A binder for this site has to cover greasy side chains while also satisfying the charged and polar groups scattered among them. Burying hydrocarbon is generally favorable, but burying a polar group without a partner costs energy, and every side chain must fit without pushing its neighbors out of place. The target is a DUF1320 domain-containing protein from Granulicella, possibly one domain of the full protein.

Target sequence: MAYAAQSDLVPGRIQSLTLAQLTGDGRPPEIDPGVVSEKLDEASGQVELYCRLRYKLPLQPTNELVGLTCTIAIYLLYSRRTGPIPEAVTNNYQDAMKMLRDISAGKASLDQPIGTIDQASSGPVVRSTRPNKFSDRNLRGFE

The starting binder is a 74-residue minibinder with two helices: SEEELERLLARMLERWDEAIDRRLAVQRRLERNADGDGDERRRLEREIQRLQRMIDRMFRQIRRLARRLDEMRQ

Modelled complex:
Amino acid sequence: MAYAAQSDLVPGRIQSLTLAQLTGDGRPPEIDPGVVSEKLDEASGQVELYCRLRYKLPLQPTNELVGLTCTIAIYLLYSRRTGPIPEAVTNNYQDAMKMLRDISAGKASLDQPIGTIDQASSGPVVRSTRPNKFSDRNLRGFE
Amino acid sequence: SEEELERLLARMLERWDEAIDRRLAVQRRLERNADGDGDERRRLEREIQRLQRMIDRMFRQIRRLARRLDEMRQ
């Protein structure tokens, strides 16, 4: 299960040519949807591992989760190749990992839709309101 | 026991998290050595590959353990 799709990566978060170069082996390279899906699943799994102490899985999709998942997935895609990773990609990954560590420790919270049954597994959680720098969409409730 | 598996998962997550930080540190050294000795650059690249394989293996083990815990708690 993944909290983001290929359409969440291209064209808004990474250029299609770049994604083709990171995933495809042909000449010219083309996007390999299997590789993209694999890295989105891996990124989603990492998010879940940090959130499972505080939240019932699976998480409800939000712009925040899409942003975290995409940020991690982009780093993982660059990690497939030998050579330097752009500093912005590495820095964004470190910020995402810090956020996930803070969520696991109870120092930060996820914005989960109010209309769902899923809640944090440890009982009542004090929510903190923070600017969501990983979101590129309005938060919406999901079923 | 469920408590023993939870403690094991916590230890494995900590080690996996540390391995990720080590890979990031080596990546930054590689970037600082961009114009440097080719042998040192290749050594750092090999170390990154070794760390990545370890991180991937740990990730798979951790996910299996987390899945077992979820099955025990349903």
């Amino acid at each position: 299960m993944a909290y983001a799709a290929q359409s969440d990566l291209v064209p808004g978060r990474i250029q299609s040519l770049t994604l083709a170069q990171l995933t495809g082996d042909g000449r010219p390279p083309e996007i390999d949807p299997g590789v993209v899906s694999e890295k989105l699943d891996e990124a989603s799994g990492q998010v879940e591992l940090y959130c499972r102490l505080r939240y019932k899985l699976p998480l409800q999709p939000t712009n925040e989760l899409v942003g975290l998942t995409c940020t991690i997935a982009i780093y993982l895609l660059y990690s497939r190749r030998t050579g330097p990773i752009p500093e912005a990609v590495t820095n964004n990954y470190q910020d995402a990992m810090k956020m996930l560590r803070d969520i696991s420790a109870g120092k930060a919270s996820l914005d989960q839709p109010i209309g769902t049954i899923d809640q944090a597994s440890s009982g009542p959680v004090v929510r903190s309101t923070r600017p969501n720098k990983f979101s590129d969409r309005n938060l919406r409730g999901f079923e | 026991s469920e408590e023993e598996l939870e403690r094991l998962l916590a230890r494995m997550l900590e080690r996996w998290d540390e391995a990720i930080d080590r890979r990031l540190a080596v990546q930054r050294r590689l970037e600082r050595n961009a114009d440097g000795d080719g042998d040192e650059r290749r050594r750092l690249e090999r170390e990154i590959q070794r760390l990545q394989r370890m991180i991937d293996r740990m990730f798979r083990q951790i996910r299996r353990l987390a899945r077992r815990l979820d099955e025990m708690r349903q």

All structures here are computed, and every verdict on binding is a prediction drawn from the modelled interface, not a measurement.

At the start, the binder's first helix runs from the target's Arg52 and Leu49, past Tyr50, Met97 and Arg101, to Thr90 and Ile85. Its second helix adds packing around the target's Leu49 and a salt bridge to Arg52. Each candidate makes swaps in the binder and is compared with the best design so far.

The first candidate combines I20F and E45Q, and it ranks far worse. The binder's Ile20 packed against the target's Tyr93 and Met97, and its Glu45 against Thr82. The variant cannot be placed reliably on the target, so there are no new contacts to interpret, and neither swap can be singled out.

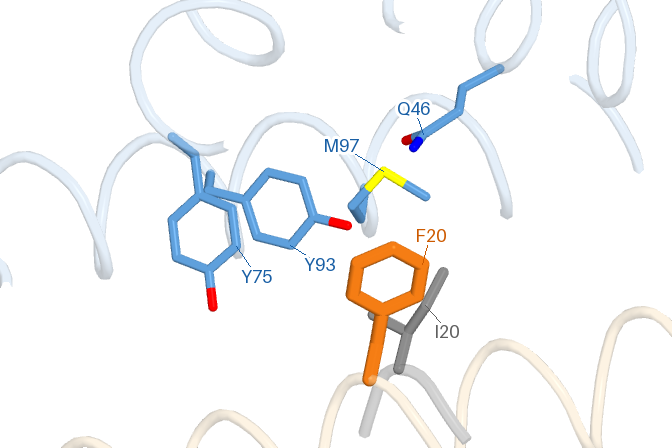
I20F beside the target's Tyr93 and Met97, with the old side chain gray, the new one orange and target residues blue. These views use one predicted model apiece and draw its polar contacts as dashes; the text follows the consensus of the predictions, so the two can differ.

With A66S, on the second helix, the modelled interaction gets weaker. Alanine only grazed the target's Arg52, whereas serine hydrogen-bonds to it, but the binder's Phe59 loses its contact with the target's Glu42. An exposed hydrogen bond competes with water and may be worth less than the packing given up.

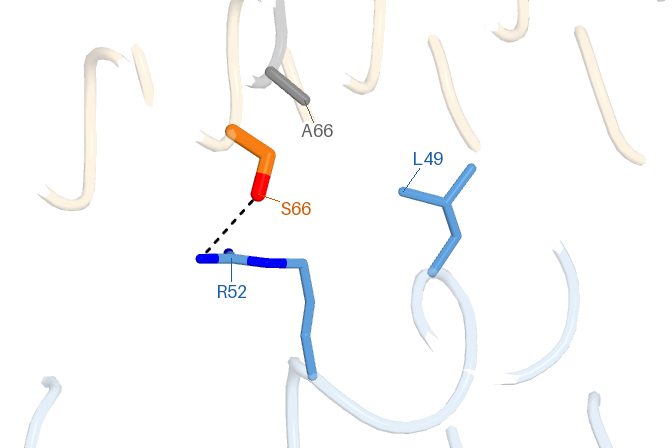
A66S near the target's Leu49 and Arg52.

The E45F candidate scores below the starting design. Both glutamate and phenylalanine rest against the target's Thr82, so the larger, greasier side chain finds no new partner. The contacts do not otherwise explain the decline.

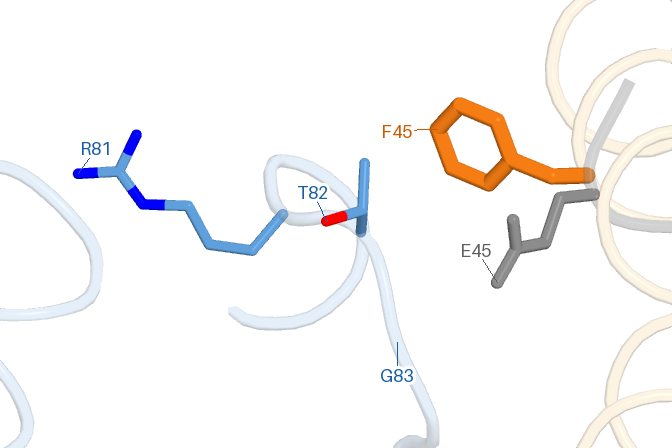
E45F alongside the target's Arg81, Thr82 and Gly83.

When L9R is paired with F59E, the modelled interface deteriorates. Arg9 lies against the target's Arg52 as leucine did, now bringing like charges together. The binder's Phe59 covered the target's Glu42, Gly45, Gln46 and Leu49, but glutamate reaches only Leu49, which the binder's Ile62 no longer touches. That lost cover plausibly outweighs a new hydrogen bond from the binder's Glu31 to the backbone of the target's Ile85.

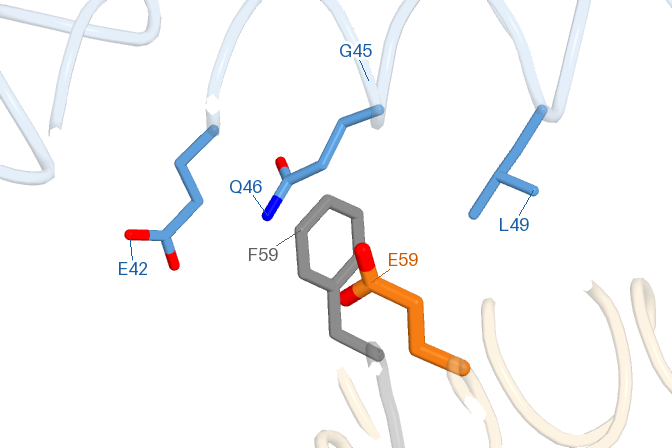
F59E facing the target's Glu42, Gly45, Gln46 and Leu49.

For R28T with A66E, the predicted effect is strongly negative. The binder's Arg28 packed on the target's Thr90 and hydrogen-bonded to Asn91 and Gln94, while the short threonine holds no steady contact. Glu66 gains a salt bridge to the target's Arg52 and touches Leu49, but also approaches the like-charged Glu48. Either swap could be costly, and scattered gains along the first helix do not compensate.

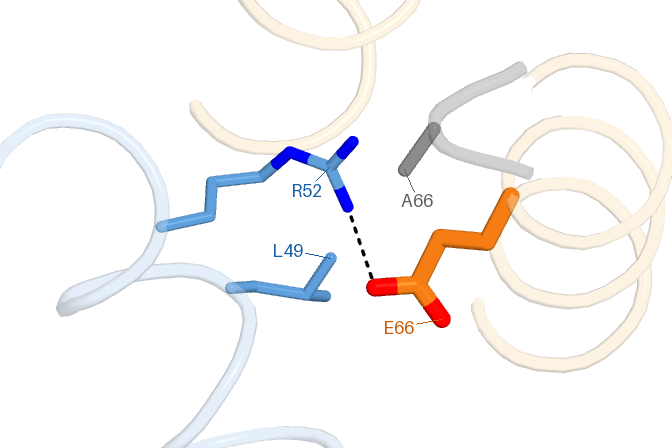
A66E next to the target's Leu49 and Arg52.

Combining E14R and E45Q makes the modelled interaction stronger. Binder position 14 has no steady target contact before or after, and Gln45 merely brushes the target's Thr82. Elsewhere, the binder's Glu31 gains a hydrogen bond to the backbone of the target's Ile85. Removing negative charge may help, although the contacts offer no direct explanation. Both swaps are carried forward.

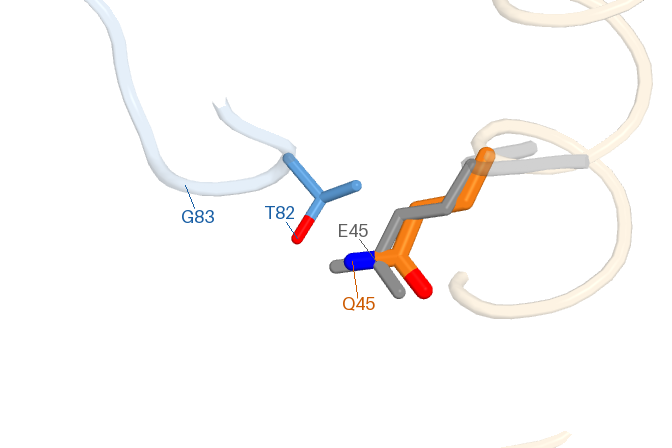
E45Q near the target's Thr82 and Gly83.

D17M, in the middle of the first helix, scores far below the best design so far. Aspartate hydrogen-bonded to the target's Tyr50 and formed a salt bridge with Arg101. Methionine touches both residues but can replace neither interaction. Because this swap comes alone, it is good evidence that this spot needs polar complementarity as well as filling.

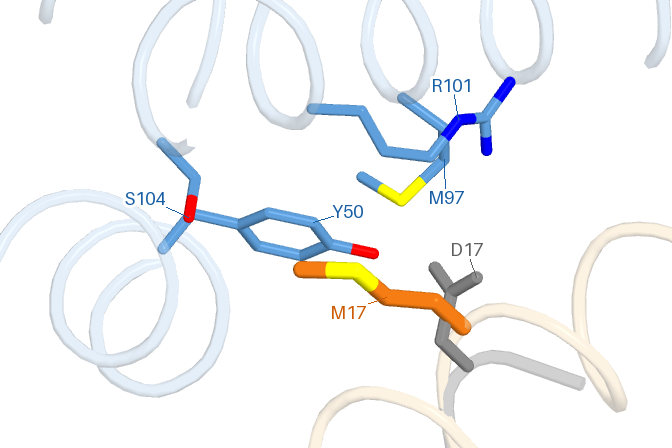
D17M among the target's Tyr50, Met97, Arg101 and Ser104.

The candidate carrying L24F and Q45M ranks far worse. Phe24 keeps leucine's contacts with the target's Tyr75, Tyr93 and Gln94 and adds Thr90, while Met45 remains marginal at Thr82. However, the binder's Arg28 loses its hydrogen bonds to the target's Asn91 and Gln94, and its Leu13 leaves the target's Leu49. The ring may displace those polar contacts without supplying any of its own.

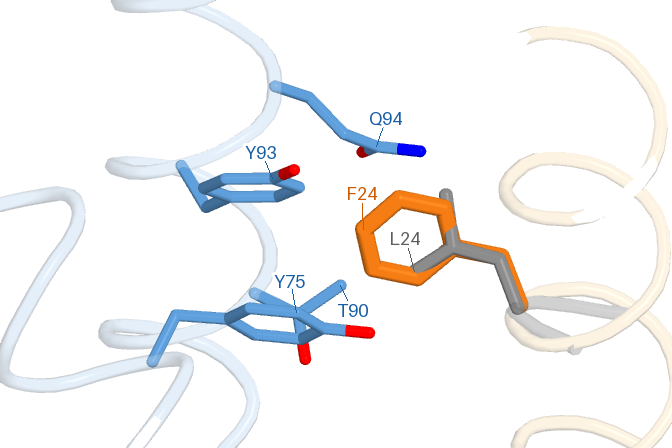
L24F with the target's Tyr75, Thr90, Tyr93 and Gln94, the old binder laid onto the new pose.

With L13E and F59I together, the modelled interface deteriorates sharply. The binder's Leu13 and Phe59 both packed on the target's Leu49, one from each helix, and the variant yields no trustworthy binding position. Adding a charge and shrinking an aromatic side chain around the same greasy patch is a plausible cause.

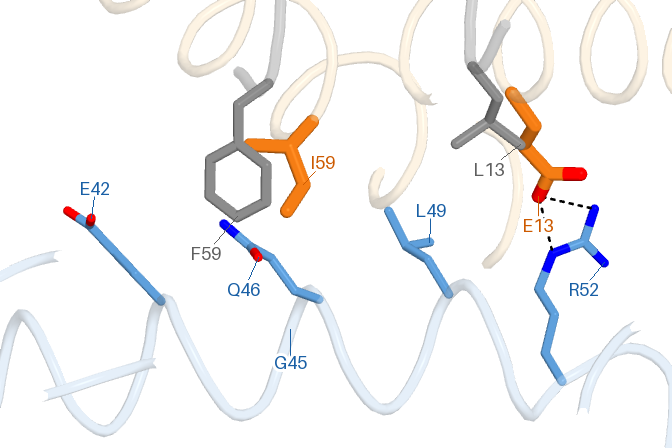
F59I and L13E around the target's Glu42, Gly45, Gln46, Leu49 and Arg52.

R28L plus I62V has a strongly negative predicted effect. Leu28 still touches the target's Thr90 but cannot hydrogen-bond to Asn91 or Gln94, and the smaller Val62 stays on Leu49. The binder shifts, picking up contacts with the target's Tyr75, Thr82 and Thr90. Losing arginine's hydrogen bonds is again a likely cost, though the second swap prevents firm attribution.

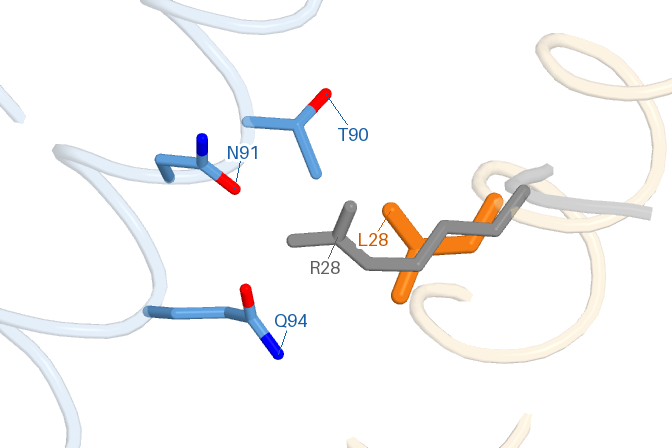
R28L facing the target's Thr90, Asn91 and Gln94.

L9Y, early in the first helix, ranks better. In the best design so far, leucine only skims the target's Arg52. Tyrosine packs against Leu49, Arg52 and Leu53 and hydrogen-bonds to the backbone of Leu49, so both its ring and its polar tip seem useful. The binder's Leu13 also reaches the target's Tyr50, and its Gln27 engages the target's Tyr75. This swap is kept.

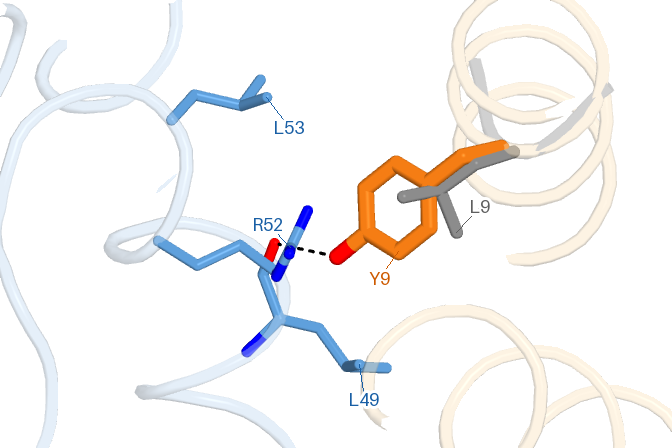
L9Y with the target's Leu49, Arg52 and Leu53, the old binder laid onto the new pose.

After L69M, the modelled interaction is essentially unchanged. Either side chain makes only glancing contact with the target's Arg52, so this peripheral position probably contributes little. Leucine stays.

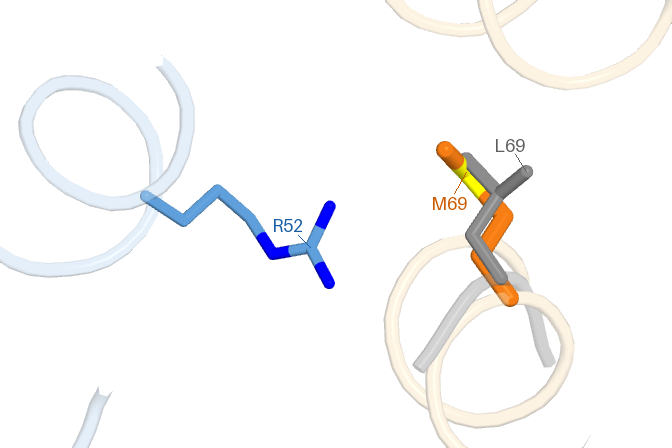
L69M near the target's Arg52.

R15K scores about level with the best design so far. It preserves the positive charge at a binder position that has no steady target contact with either residue, and it is not retained.

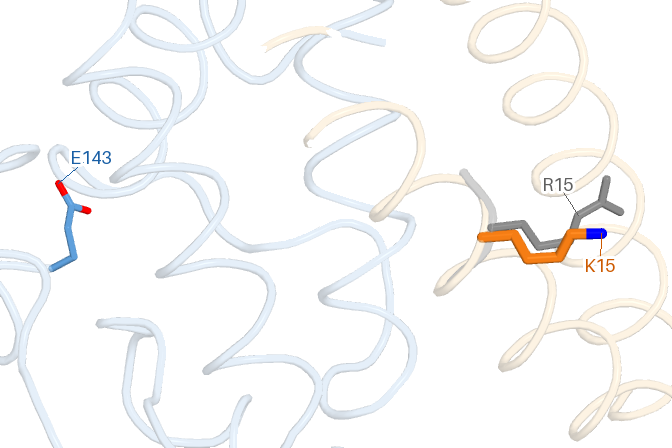
R15K shown with the target's Glu143.

Pairing R15K with R73M leaves the ranking about the same. Lys15 again makes no steady contact, and Met73 removes a positive charge from near the target's Arg52 without finding a partner. The binder's Glu31 gains contact with the target's Pro84, while its Ala66 loses Arg52. Relieving this apparent repulsion seems to matter little, and neither swap is adopted.

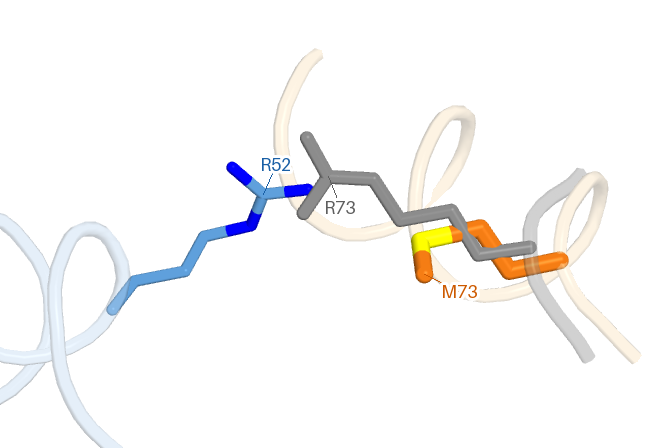
R73M beside the target's Arg52.

Q27Y with A66V makes the modelled interaction much weaker. The binder's Gln27 hydrogen-bonded to the target's Tyr75 and Thr90; tyrosine keeps the packing on Tyr75 and Ile85 but bonds to the backbone of Ser79 instead. Val66 touches the target's Arg52 as alanine did. The binder shifts, its Tyr9 losing packing on the target's Leu49 and Arg52, and its Arg23 losing a hydrogen bond to Tyr75. Extra bulk at either position may unseat the binder.

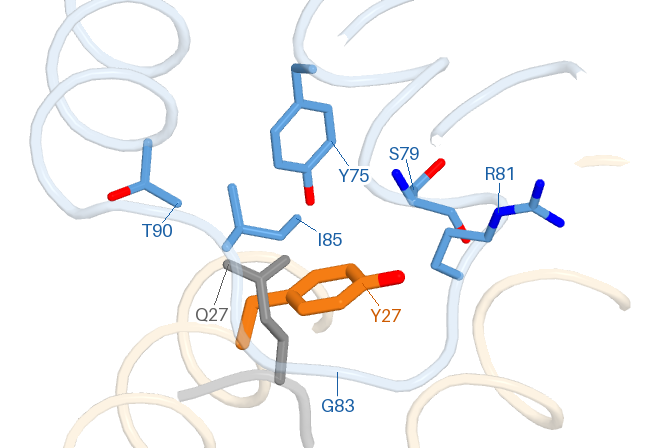
Q27Y among the target's Tyr75, Ser79, Ile85 and Thr90.

With L24Y and E31Y, the modelled interface improves. Tyr24 gives up leucine's contacts with the target's Tyr75 and Tyr93, packs on Thr90 and Gln94, and hydrogen-bonds to Asn91, which phenylalanine's side chain could not do. Tyr31 preserves the bond to the target's Ile85 backbone, lies across Pro86, Glu87 and Thr90, and bonds to Thr90. The binder's Trp16, Asp21 and Arg23 gain contacts, while its Ile20 and Gln27 lose some. Both swaps are carried forward, with their separate contributions unresolved.

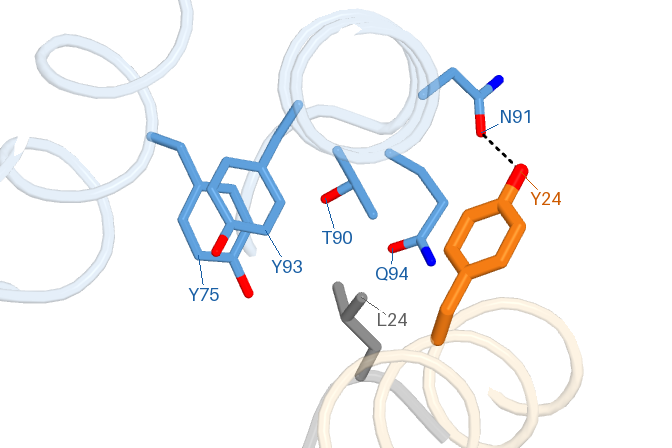
L24Y amid the target's Tyr75, Thr90, Asn91, Tyr93 and Gln94.

The predicted effect of I20F with Y31F is negative. Phe20 packs on the target's Tyr93 and Met97, which isoleucine now only grazes. Phe31 keeps the packing on the target's Pro86, Glu87 and Thr90 but loses the hydrogen bonds to Ile85 and Thr90. This suggests that the hydroxyl matters, although I20F, now present in two lower-ranking candidates, may share the responsibility.

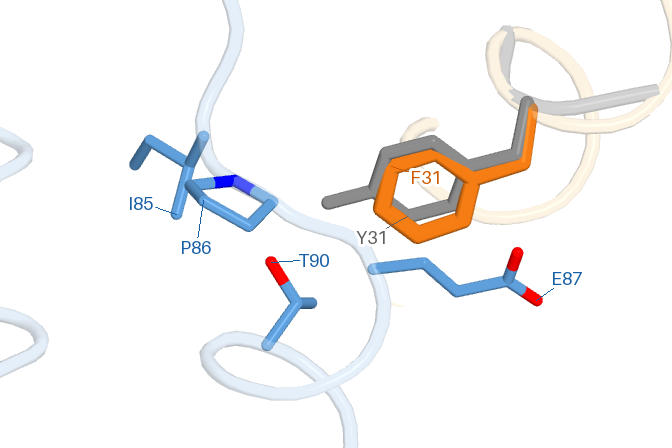
Y31F against the target's Ile85, Pro86, Glu87 and Thr90.

Y24E combined with D70W scores far below the best design so far. Glu24 packs on the target's Thr90, Tyr93 and Gln94 and hydrogen-bonds to Gln94 in place of Asn91. Trp70 trades aspartate's salt bridge with the target's Arg52 for a faint touch. The binder shifts, and although its Arg28 regains a bond to the target's Asn91, its Asp21 and Gln27 lose theirs to Gln94 and Tyr75. The missing ring and the missing salt bridge could both contribute.

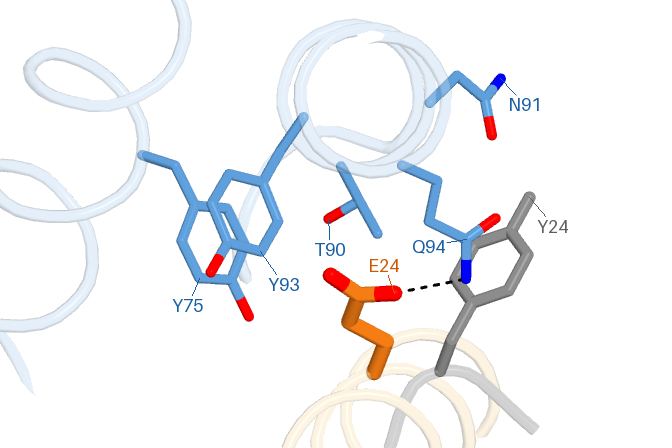
Y24E with the target's Tyr75, Thr90, Asn91, Tyr93 and Gln94.

The best design overall carries L9Y, E14R, L24Y, E31Y and E45Q. It ranks far better than the start, and its interface is predicted with confidence.

Final sequence: SEEELERLYARMLRRWDEAIDRRYAVQRRLYRNADGDGDERRRLQREIQRLQRMIDRMFRQIRRLARRLDEMRQ

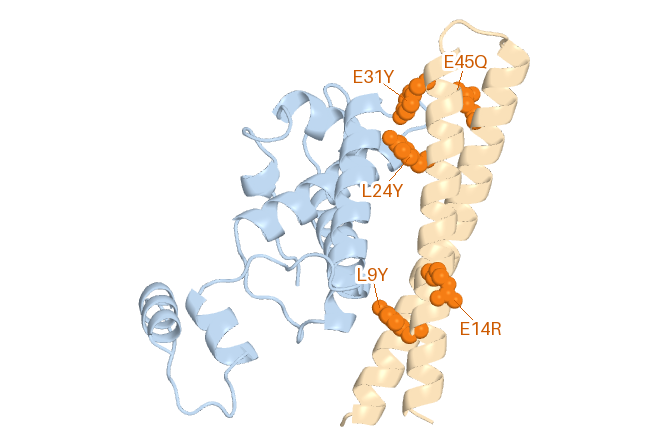
The whole final complex, with the target pale blue, the binder pale orange and the side chains that differ from the start as orange spheres.

For this target, the predictions favor hydrophobic cover around its Leu49 and Tyr50, supplied by the binder's Leu13, Trp16, Phe59 and Ile62. They favor tyrosine where a ring can pack and a hydroxyl can find a partner: binder position 9 at the target's Leu49, Arg52 and Leu53, position 24 at Thr90, Asn91 and Gln94, and position 31 at the Ile85 and Pro86 loop and Thr90. The evidence is cleanest for position 9, where tyrosine was tested alone.

The models also favor matched polar groups, most clearly the binder's Asp17 against the target's Tyr50 and Arg101. The binder's Asp21 pairs with the target's Arg101 too, its Asp70 with Arg52, and its Arg23 and Gln27 with Tyr75. Both candidates replacing the binder's Arg28 ranked far worse, though it is not a steady contact in the final model.

The predictions argue against putting charges into the hydrophobic patch, replacing polar partners with greasy side chains, and enlarging the binder's Ile20, Gln27 or Ala66, with the caution that most of those swaps came in pairs. An added contact is favored only when the rest of the modelled interface stays well seated.